# Shaping a nanobody against the esterase YbfF

The target is YbfF, an esterase from Escherichia coli. Its site combines helices and loops, with acidic and other polar side chains lying among prolines and valines.

Target sequence: MKLNIRAQTAQNQHNNSPIVLVHGLFGSLDNLGVLARDLVNDHNIIQVDMRNHGLSPRDPVMNYPAMAQDLVDTLDAQQIDKATFIGHSMGGKAVMALTALASDRIDKLVAIDIAPVDYHVRRHDEIFAAINAVSESDAQTRQQAAAIMRQHLNEEGVIQFLLKSFVDGEWRFNVPVLWDQYPHIVGWEKIPAWDHPALFIPGGNSPYVSEQYRDDLLAQFPQARAHVIAGAGHWVHAEKPDAVLRAIRRYLND

Starting nanobody (VHH, 119 residues): QVQLQESGGGLVQAGGSLRLSCAASGYSISDFYMGWYRQAPGKEREFVAAINRRGRTFYADSVKGRFTISRDNAKNTVYLQMNSLKPEDTAVYYCAAIDFTRYYYRRYWGQGTQVTVSS

Co-folded model of the target and the binder:
């Protein structure tokens, strides 16, 4: 499917591949805006809304082969032959799945706080409960929704992240489908090794990229490098944007 | 080979009703996500409704409360009941069979049936 995008032309003259920024579960194209604002200095930027998020089309299927095909269709619609991909969480898995579908369309790959593994555990049940509590209420504003969500969630950063998708009393993500397809989102099928440099940026306080996943990560990305951001949780780019940007820019210059 | 044949399209006045049918052959519909999509002239094909393998239904916001997807496994047929039709519902309606796993994704299409809603 053709995804909704925000395209920005580089502010300065450059000879760099365009950068595609891919958000995580419950996100939107705005979620990686802090990275876009720096990288646009010398790269053309495309921020995407993934299927069932933001202003992109809704569909009953939410698996990584389908999301990877959407990225191909979006590159084709923009007449882009090759791009650098930066994905957070679910978006990181989508860009990793793209290496198996269309390796020739990828210049460089960055995955923020995600590993190419089946996590086997449900981590979003409390988030789904909070989203549903808001939907069942008469909340119209983000302030009203936030008060309800604080009864379910302890982290204000998570609440504010979710509320970016709460507009005019409605969620901009497809809750019923994301619930139905959640086993595919948390799951993973191993892909053939992608024998190119890849950058992984884990949060130091996050469980998503830990030693237990090292062998599976290296089997699929044998030239992977990890740059751990100390003191950061899952939303590494929002918590420590300067450290994330330094790691990205070092990788892009190699 | 999965084959899908839509029927039940036609001309209807605004506020009217139509029932679309999609007869499947070559596969059992109970093994697929079954869906309806539509394409208006000059627009992208868009999702309308789906029913998963367990019978759970999903709807586009534009049709929620007006359209109902159902299936009859014995007849290997999927239905779209369309009530309170609007001129904006005018499109070619396509039946889809959706086959996927964690690492596999394929969608099969019917030939489509025209629905025209006059004001």
């Amino acid at each position: 499917m053709k995804l909704n995008i925000r395209a920005q032309t580089a502010q300065n003259q450059h000879n760099n591949s365009p950068i595609v920024l891919v958000h995580g579960l419950f996100g939107s194209l705005d979620n990686l805006g802090v990275l876009a604002r720096d990288l646009v200095n010398d790269h053309n930027i495309i921020q995407v809304d993934m299927r069932n998020h933001g202003l992109s089309p809704r569909d009953p299927v939410m698996n990584y082969p389908a999301m990877a095909q959407d990225l191909v269709d979006t590159l084709d619609a923009q007449q882009i032959d090759k791009a650098t991909f930066i994905g957070h969480s679910m978006g990181g898995k989508a860009v990793m799945a793209l290496t198996a579908l269309a390796s020739d369309r990828i210049d460089k790959l960055v995955a923020i706080d995600i590993a190419p593994v089946d996590y086997h555990v449900r981590r979003h049940d409390e988030i789904f409960a909070a989203i549903n509590a808001v939907s069942e209420s008469d909340a119209q504003t983000r302030q009203q929704a936030a008060a309800i969500m604080r009864q379910h969630l302890n982290e204000e950063g998570v609440i504010q992240f979710l509320l970016k998708s709460f507009v005019d009393g409605e969620w901009r993500f497809n809750v019923p489908v994301l619930w139905d397809q959640y086993p595919h989102i948390v799951g993973w099928e191993k892909i053939p090794a992608w024998d190119h440099p890849a950058l992984f940026i884990p949060g130091g306080n996050s469980p998503y990229v830990s030693e237990q996943y090292r062998d599976d990560l290296l089997a699929q990305f044998p030239q992977a490098r990890a740059h751990v951001i100390a003191g950061a949780g899952h939303w590494v780019h929002a918590e420590k944007p300067d450290a994330v940007l330094r790691a990205i820019r070092r990788y892009l210059n190699d | 080979q999965v084959q899908l044949q839509e029927s039940g399209g036609g001309l209807v006045q605004a506020g009217g009703s139509l029932r679309l049918s999609c007869a499947a052959s070559g596969y059992s519909i109970s093994d697929f996500y079954m869906g309806w999509y539509r394409q208006a002239p000059g627009k992208e094909r868009e999702f309308v409704a789906a029913i998963n393998r367990r019978g759970r239904t999903f709807y586009a916001d534009s049709v929620k409360g007006r359209f109902t997807i159902s299936r009859d496994n014995a007849k290997n047929t999927v239905y779209l009941q369309m009530n309170s039709l609007k001129p904006e519902d005018t499109a070619v309606y396509y039946c889809a069979a959706i086959d996927f796993t964690r690492y596999y994704y394929r969608r099969y299409w019917g030939q489509g049936t025209q629905v025209t809603v006059s004001s």

Every structure and outcome here is computed, and none is measured. Numbering runs sequentially along each chain and follows no antibody scheme. Each mutant is made from, and compared with, the best design so far, called the working design. All swaps are in the nanobody, whose binding loops are CDR1, CDR2 and CDR3.

## 1. R102Y

What happens when tyrosine replaces R102 in CDR3?

Result: The mutant is predicted to bind much worse. R102 forms a salt bridge with target D118, which a neutral tyrosine cannot reproduce. That loss may explain why the mutant has no reliable placement on YbfF. The starting nanobody remains the working design.

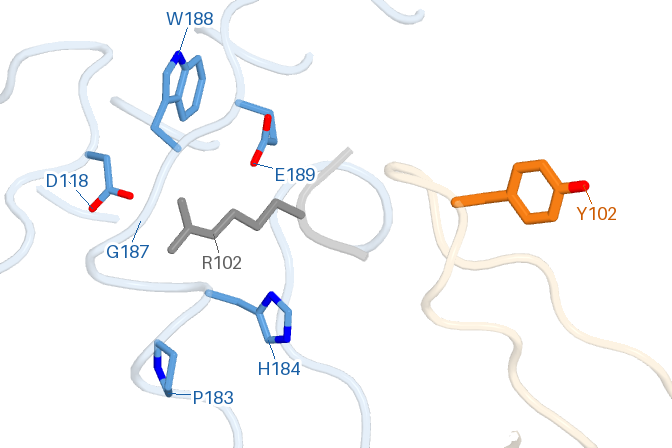
R102Y overlaid on the earlier pose, with the old side chain gray, the new one orange and target residues, including D118, W188 and E189, blue. These views use one predicted model apiece and draw its polar contacts as dashes; only those that persist from model to model count as bonds in the text.

## 2. T101I

How does isoleucine fare in place of T101 in CDR3?

Result: Predicted binding is greatly reduced, so T101 stays. The threonine only grazes target H184, yet the mutant yields no dependable complex. Isoleucine removes a hydroxyl and adds bulk, but so light a contact does not explain so large an effect.

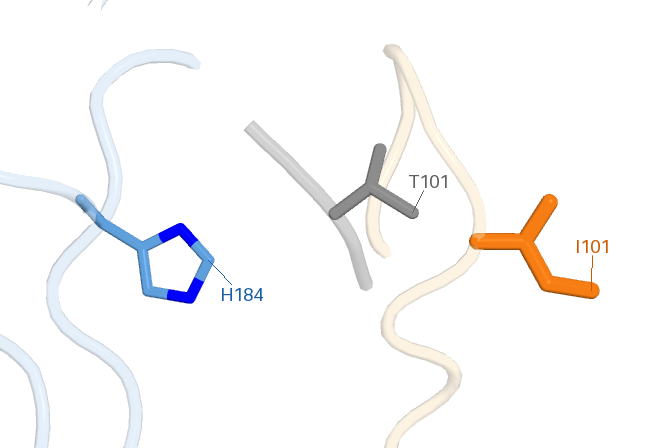
T101I overlaid on the earlier pose, beside target H184.

## 3. F58A and F100N

What follows when F58 in CDR2 becomes alanine and F100 in CDR3 becomes asparagine?

Result: This mutant is predicted to bind far worse and is set aside. F58 rests against target P176, V177 and D180, while F100 lies against target V61 and Q181. With both rings gone, no convincing binding position emerges. Lost nonpolar contact is a likely cause, though the two swaps cannot be judged separately.

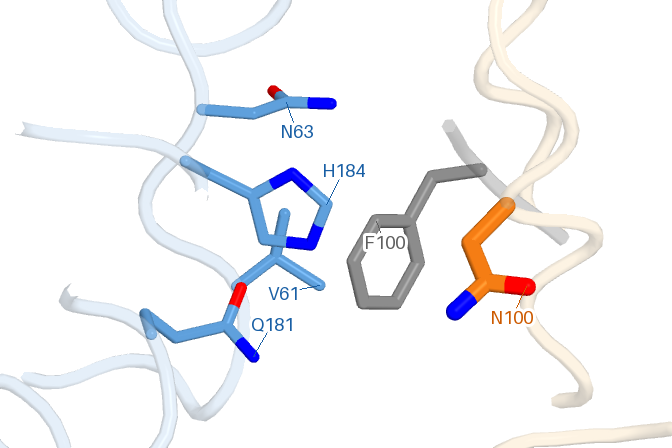
F100N overlaid on the earlier pose, among target V61, N63, Q181 and H184.

## 4. R54G

What does trimming R54 in CDR2 to glycine do?

Result: Predicted binding is improved, and R54G enters the working design. Neither residue touches the target consistently. Elsewhere, nanobody Y105 gains contact with target P65, and nanobody I98 loses contact with target V61. Glycine may let the loop settle differently, but the contacts offer no direct explanation.

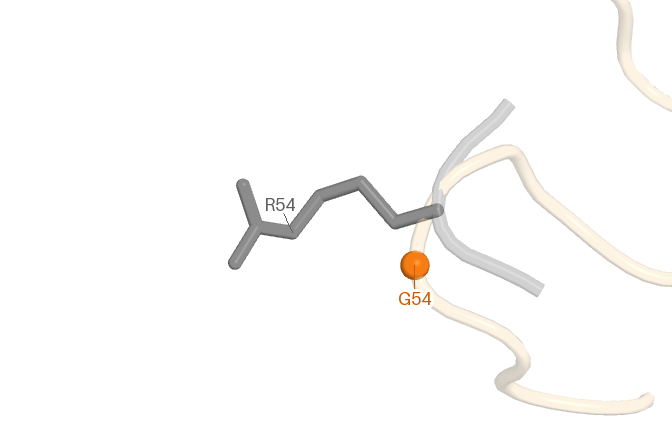
R54G, with no target residue near enough to be drawn.

## 5. F100T

How does the design respond to threonine at position 100 of CDR3?

Result: It is predicted to bind much worse, so F100 stays. In the working design, the ring meets target V61, Q181 and H184, whereas the mutant cannot be placed with confidence. Threonine is smaller and more polar, and probably offers this patch too little hydrophobic surface.

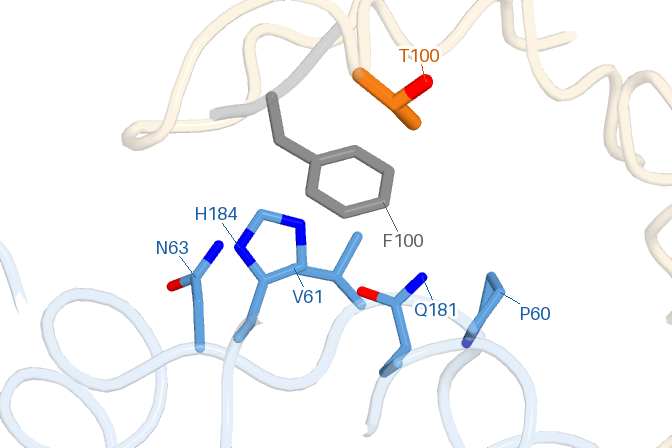
F100T with target P60, V61, N63, Q181 and H184.

## 6. N52E and F58W

What comes of putting glutamate at 52 and tryptophan at 58, both in CDR2?

Result: Predicted binding is sharply reduced, and neither swap is kept. N52 hydrogen-bonds to target D180, and F58 covers that same residue along with target P176 and V177. The mutant has no trustworthy bound arrangement. Glutamate could repel the aspartate, and tryptophan could crowd the helix, but neither effect is isolated.

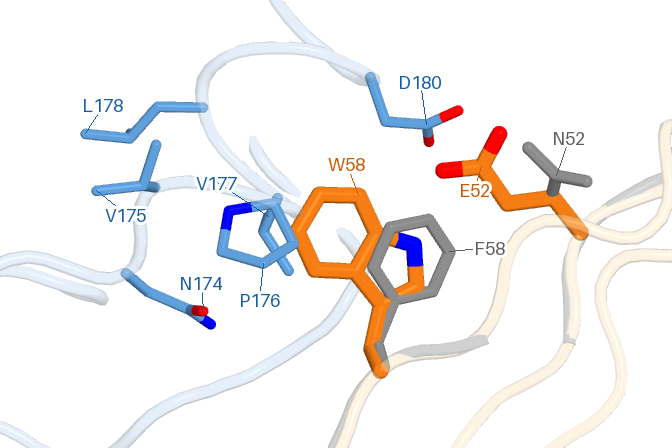
N52E and F58W overlaid on the earlier pose, near target P176, V177 and D180.

## 7. R107Y

What is the effect of exchanging R107 in CDR3 for tyrosine?

Result: The mutant is predicted to bind much better, and R107Y joins R54G in the working design. The arginine forms a salt bridge with target D59 but also sits near the positive charge of target R51. Tyrosine engages D59 through a hydrogen bond and adds contact with target V61, while nanobody F100 loses contact with target H184. The gain plausibly comes from relieving charge repulsion while keeping a polar link and adding a ring against the valine.

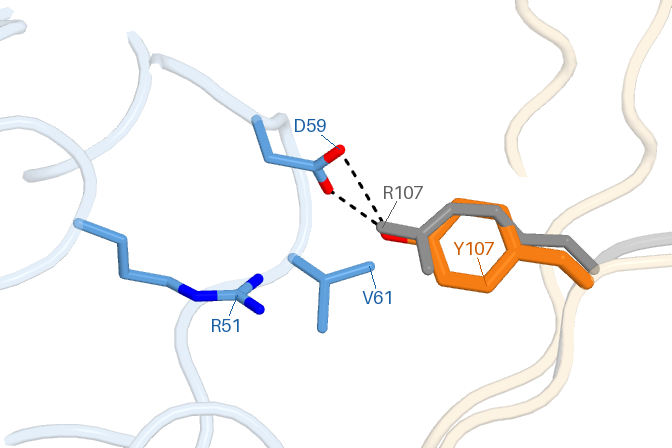
R107Y with target R51, D59 and V61.

## 8. R102N

How does asparagine compare with arginine at position 102 of CDR3?

Result: Predicted binding is greatly reduced, and R102 is retained. The salt bridge to target D118 disappears, and asparagine finds no lasting partner. The backbones of nanobody T101 and Y104 also lose their hydrogen bonds to target N63. New contacts, from nanobody F47 to target D59 and from nanobody Y103 to target P65, apparently do not compensate. The arginine may help hold the surrounding loop in position.

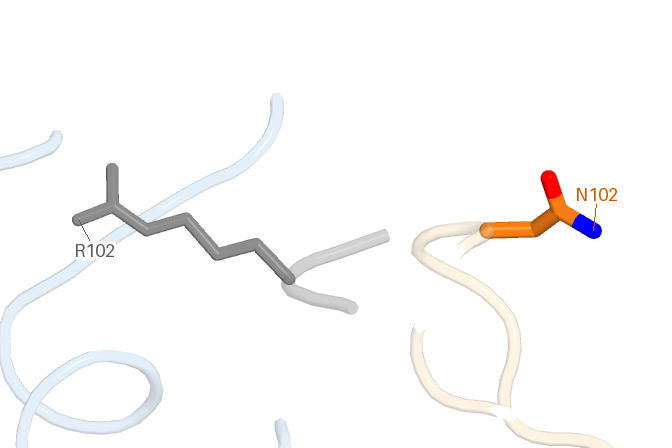
R102N with the earlier nanobody overlaid on the new pose, and no target residue close enough to show.

## 9. F100Y and Y105I

What happens when CDR3 takes tyrosine at 100 and isoleucine at 105?

Result: The mutant is predicted to bind far worse, and both swaps are dropped. Y100 keeps the ring's contacts with target V61 and Q181, reaches H184, and hydrogen-bonds to Q181 and the backbone of P60. Position 105 shifts from target P65 and A66 to V61 and N63. Nanobody Y103 and Y104 now touch target P65, and nanobody F47 touches target D59.

However, the salt bridge from nanobody R102 to target D118 is lost, as are the backbone hydrogen bonds from nanobody T101 and Y104 to target N63. Mutant 8 loses the same links, which suggests that they matter more than the added contacts. Either swap could be responsible.

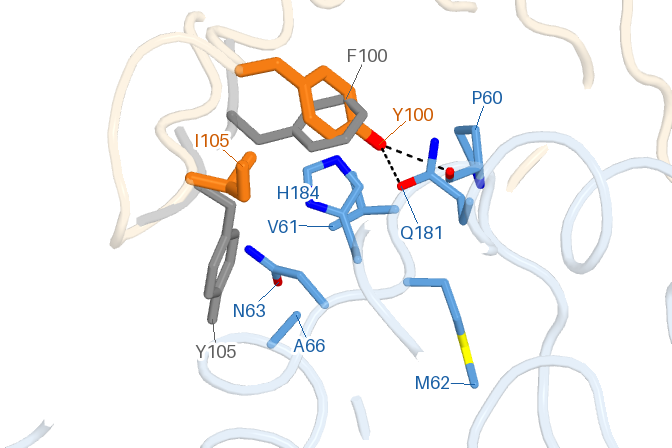
F100Y and Y105I with target residues including P60, V61, N63, A66 and Q181.

## 10. R102V

What does valine do at position 102 of CDR3?

Result: Predicted binding is much reduced, leaving the working design as it is. A short hydrocarbon side chain cannot form the salt bridge to target D118, and no reliable complex is found. Aromatic, polar and aliphatic replacements all fare poorly here, pointing to a need for arginine's charge, its reach, or both.

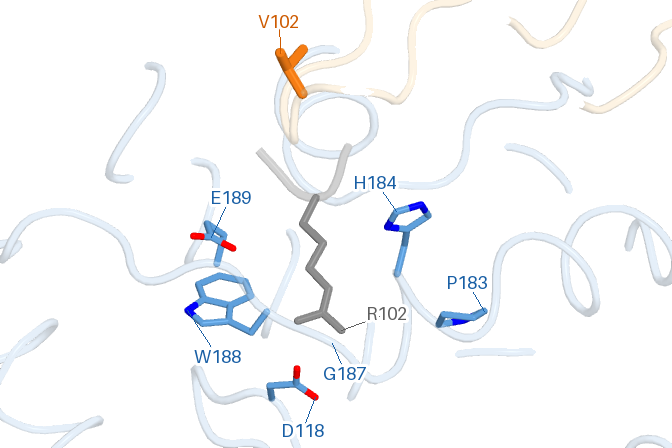
R102V overlaid on the earlier pose, near target D118, W188 and E189.

## 11. Y33H

How does histidine fare in place of Y33 in CDR1?

Result: This mutant is predicted to bind much worse, so Y33 stays. The tyrosine hydrogen-bonds to target D180 and Q181 and also leans on D180. With histidine, the nanobody's position is uncertain. Histidine can form hydrogen bonds, but it may be too short to reach these partners.

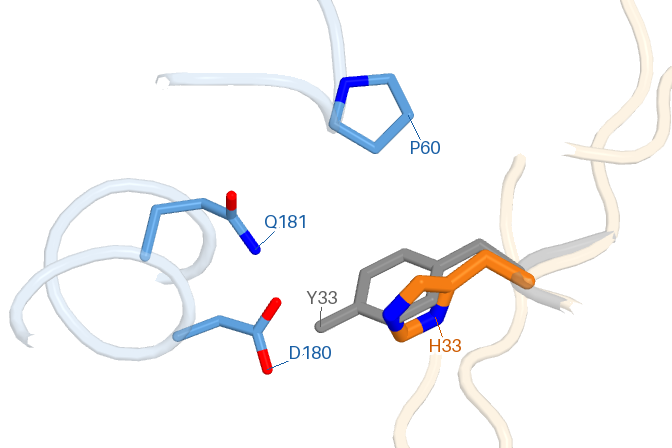
Y33H overlaid on the earlier pose, with target P60, D180 and Q181.

## 12. N52R and Y107F

What follows from arginine at 52 in CDR2 together with phenylalanine at 107 in CDR3?

Result: Predicted binding is steeply reduced, and neither swap carries forward. N52 hydrogen-bonds to target D180, while Y107 hydrogen-bonds to target D59 and touches V61. The mutant gives no dependable structure to compare. Arginine may be too long despite its complementary charge, and phenylalanine lacks the hydroxyl for D59. Their separate costs are unknown.

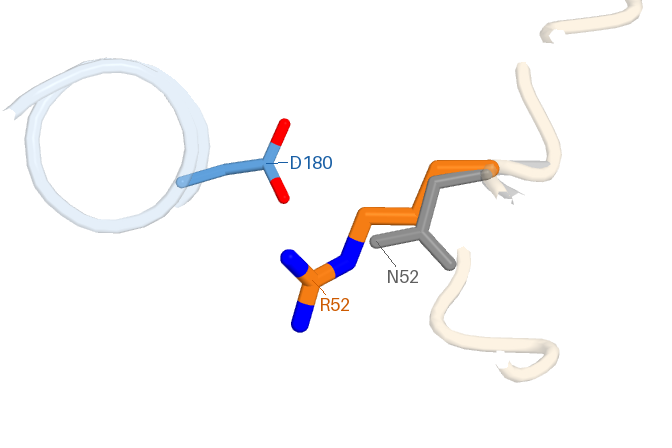
N52R overlaid on the earlier pose, beside target D180.

## 13. Y33N

What changes when Y33 in CDR1 becomes asparagine?

Result: The nanobody is predicted to bind far worse, and the swap is discarded. No clear binding position remains. Like histidine, asparagine is polar but shorter than tyrosine, which suggests that bonding to target D180 and Q181 depends on a hydroxyl held out at the end of a ring.

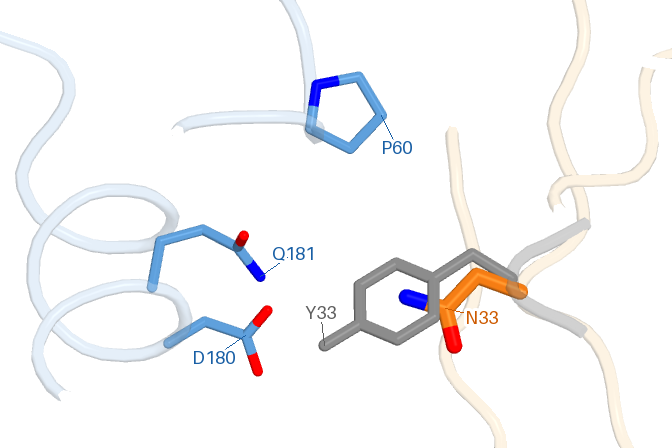
Y33N overlaid on the earlier pose, with target P60, D180 and Q181.

## 14. D99E and F100I

How does the design respond to glutamate at 99 and isoleucine at 100, both in CDR3?

Result: Predicted binding is improved, and both swaps enter the working design. Position 99 has no persistent target contact before or after. I100 keeps the phenylalanine's contact with target V61 but gives up Q181. Elsewhere, nanobody Y37 and F47 settle against target D59, and nanobody R102 against target W188. Isoleucine may supply the hydrophobic surface that threonine lacks while allowing a closer fit nearby, but neither swap can be credited alone.

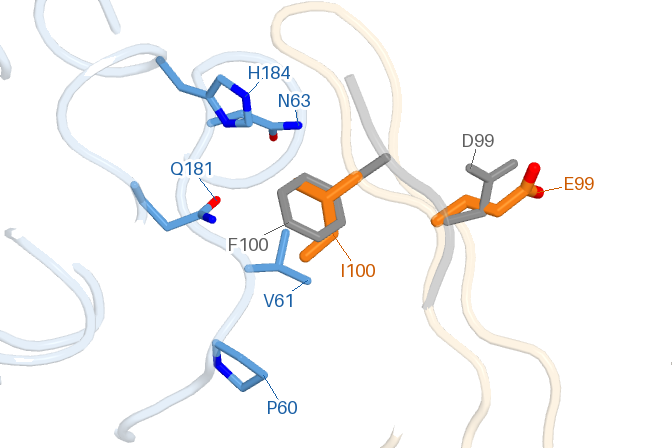
D99E and F100I with target P60, V61, N63, Q181 and H184.

## The final design

The best design overall carries R54G, D99E, F100I and R107Y. It is predicted to bind much better than the starting nanobody, and its interface is modelled with confidence.

Final sequence: QVQLQESGGGLVQAGGSLRLSCAASGYSISDFYMGWYRQAPGKEREFVAAINRGGRTFYADSVKGRFTISRDNAKNTVYLQMNSLKPEDTAVYYCAAIEITRYYYRYYWGQGTQVTVSS

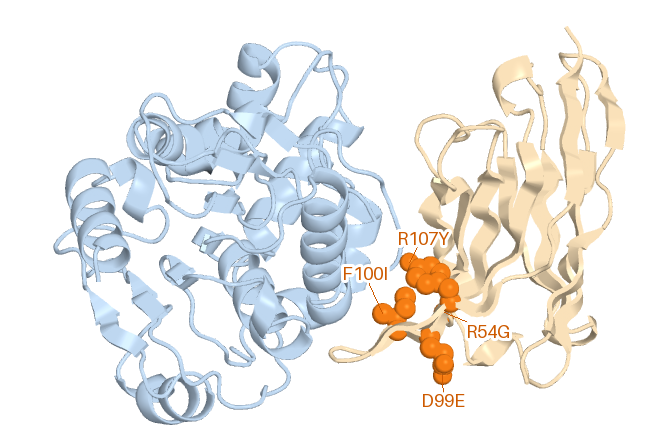
The whole final complex, with the target pale blue, the nanobody pale orange and the side chains that differ from the start as orange spheres.

## What YbfF wants from a binder

In CDR3, the predictions favor arginine at 102 to pair with target D118, and a loop shape that lets the backbones of T101 and Y104 bond to target N63. They favor tyrosine over arginine at 107, probably because a neutral hydrogen-bond donor can engage target D59 without repelling target R51. Position 100 appears to need a sizeable hydrophobic side chain, such as phenylalanine or isoleucine, against target V61.

Around target D180, the favored nanobody residues are Y33 and N52 for hydrogen bonds and F58 for nonpolar contact, although 52 and 58 are changed only in paired swaps. Glycine is preferred to arginine at 54, which makes no regular contact. The nanobody's framework adds untested contacts: Y37 with target D59, F47 with target R58 through P60, and E44 with target K2.

The predictions argue against removing the charge at nanobody position 102, shortening 33, placing a small polar residue at 100, or putting isoleucine at 101. They also disfavor extra contacts that come at the cost of the links to target D118 and N63.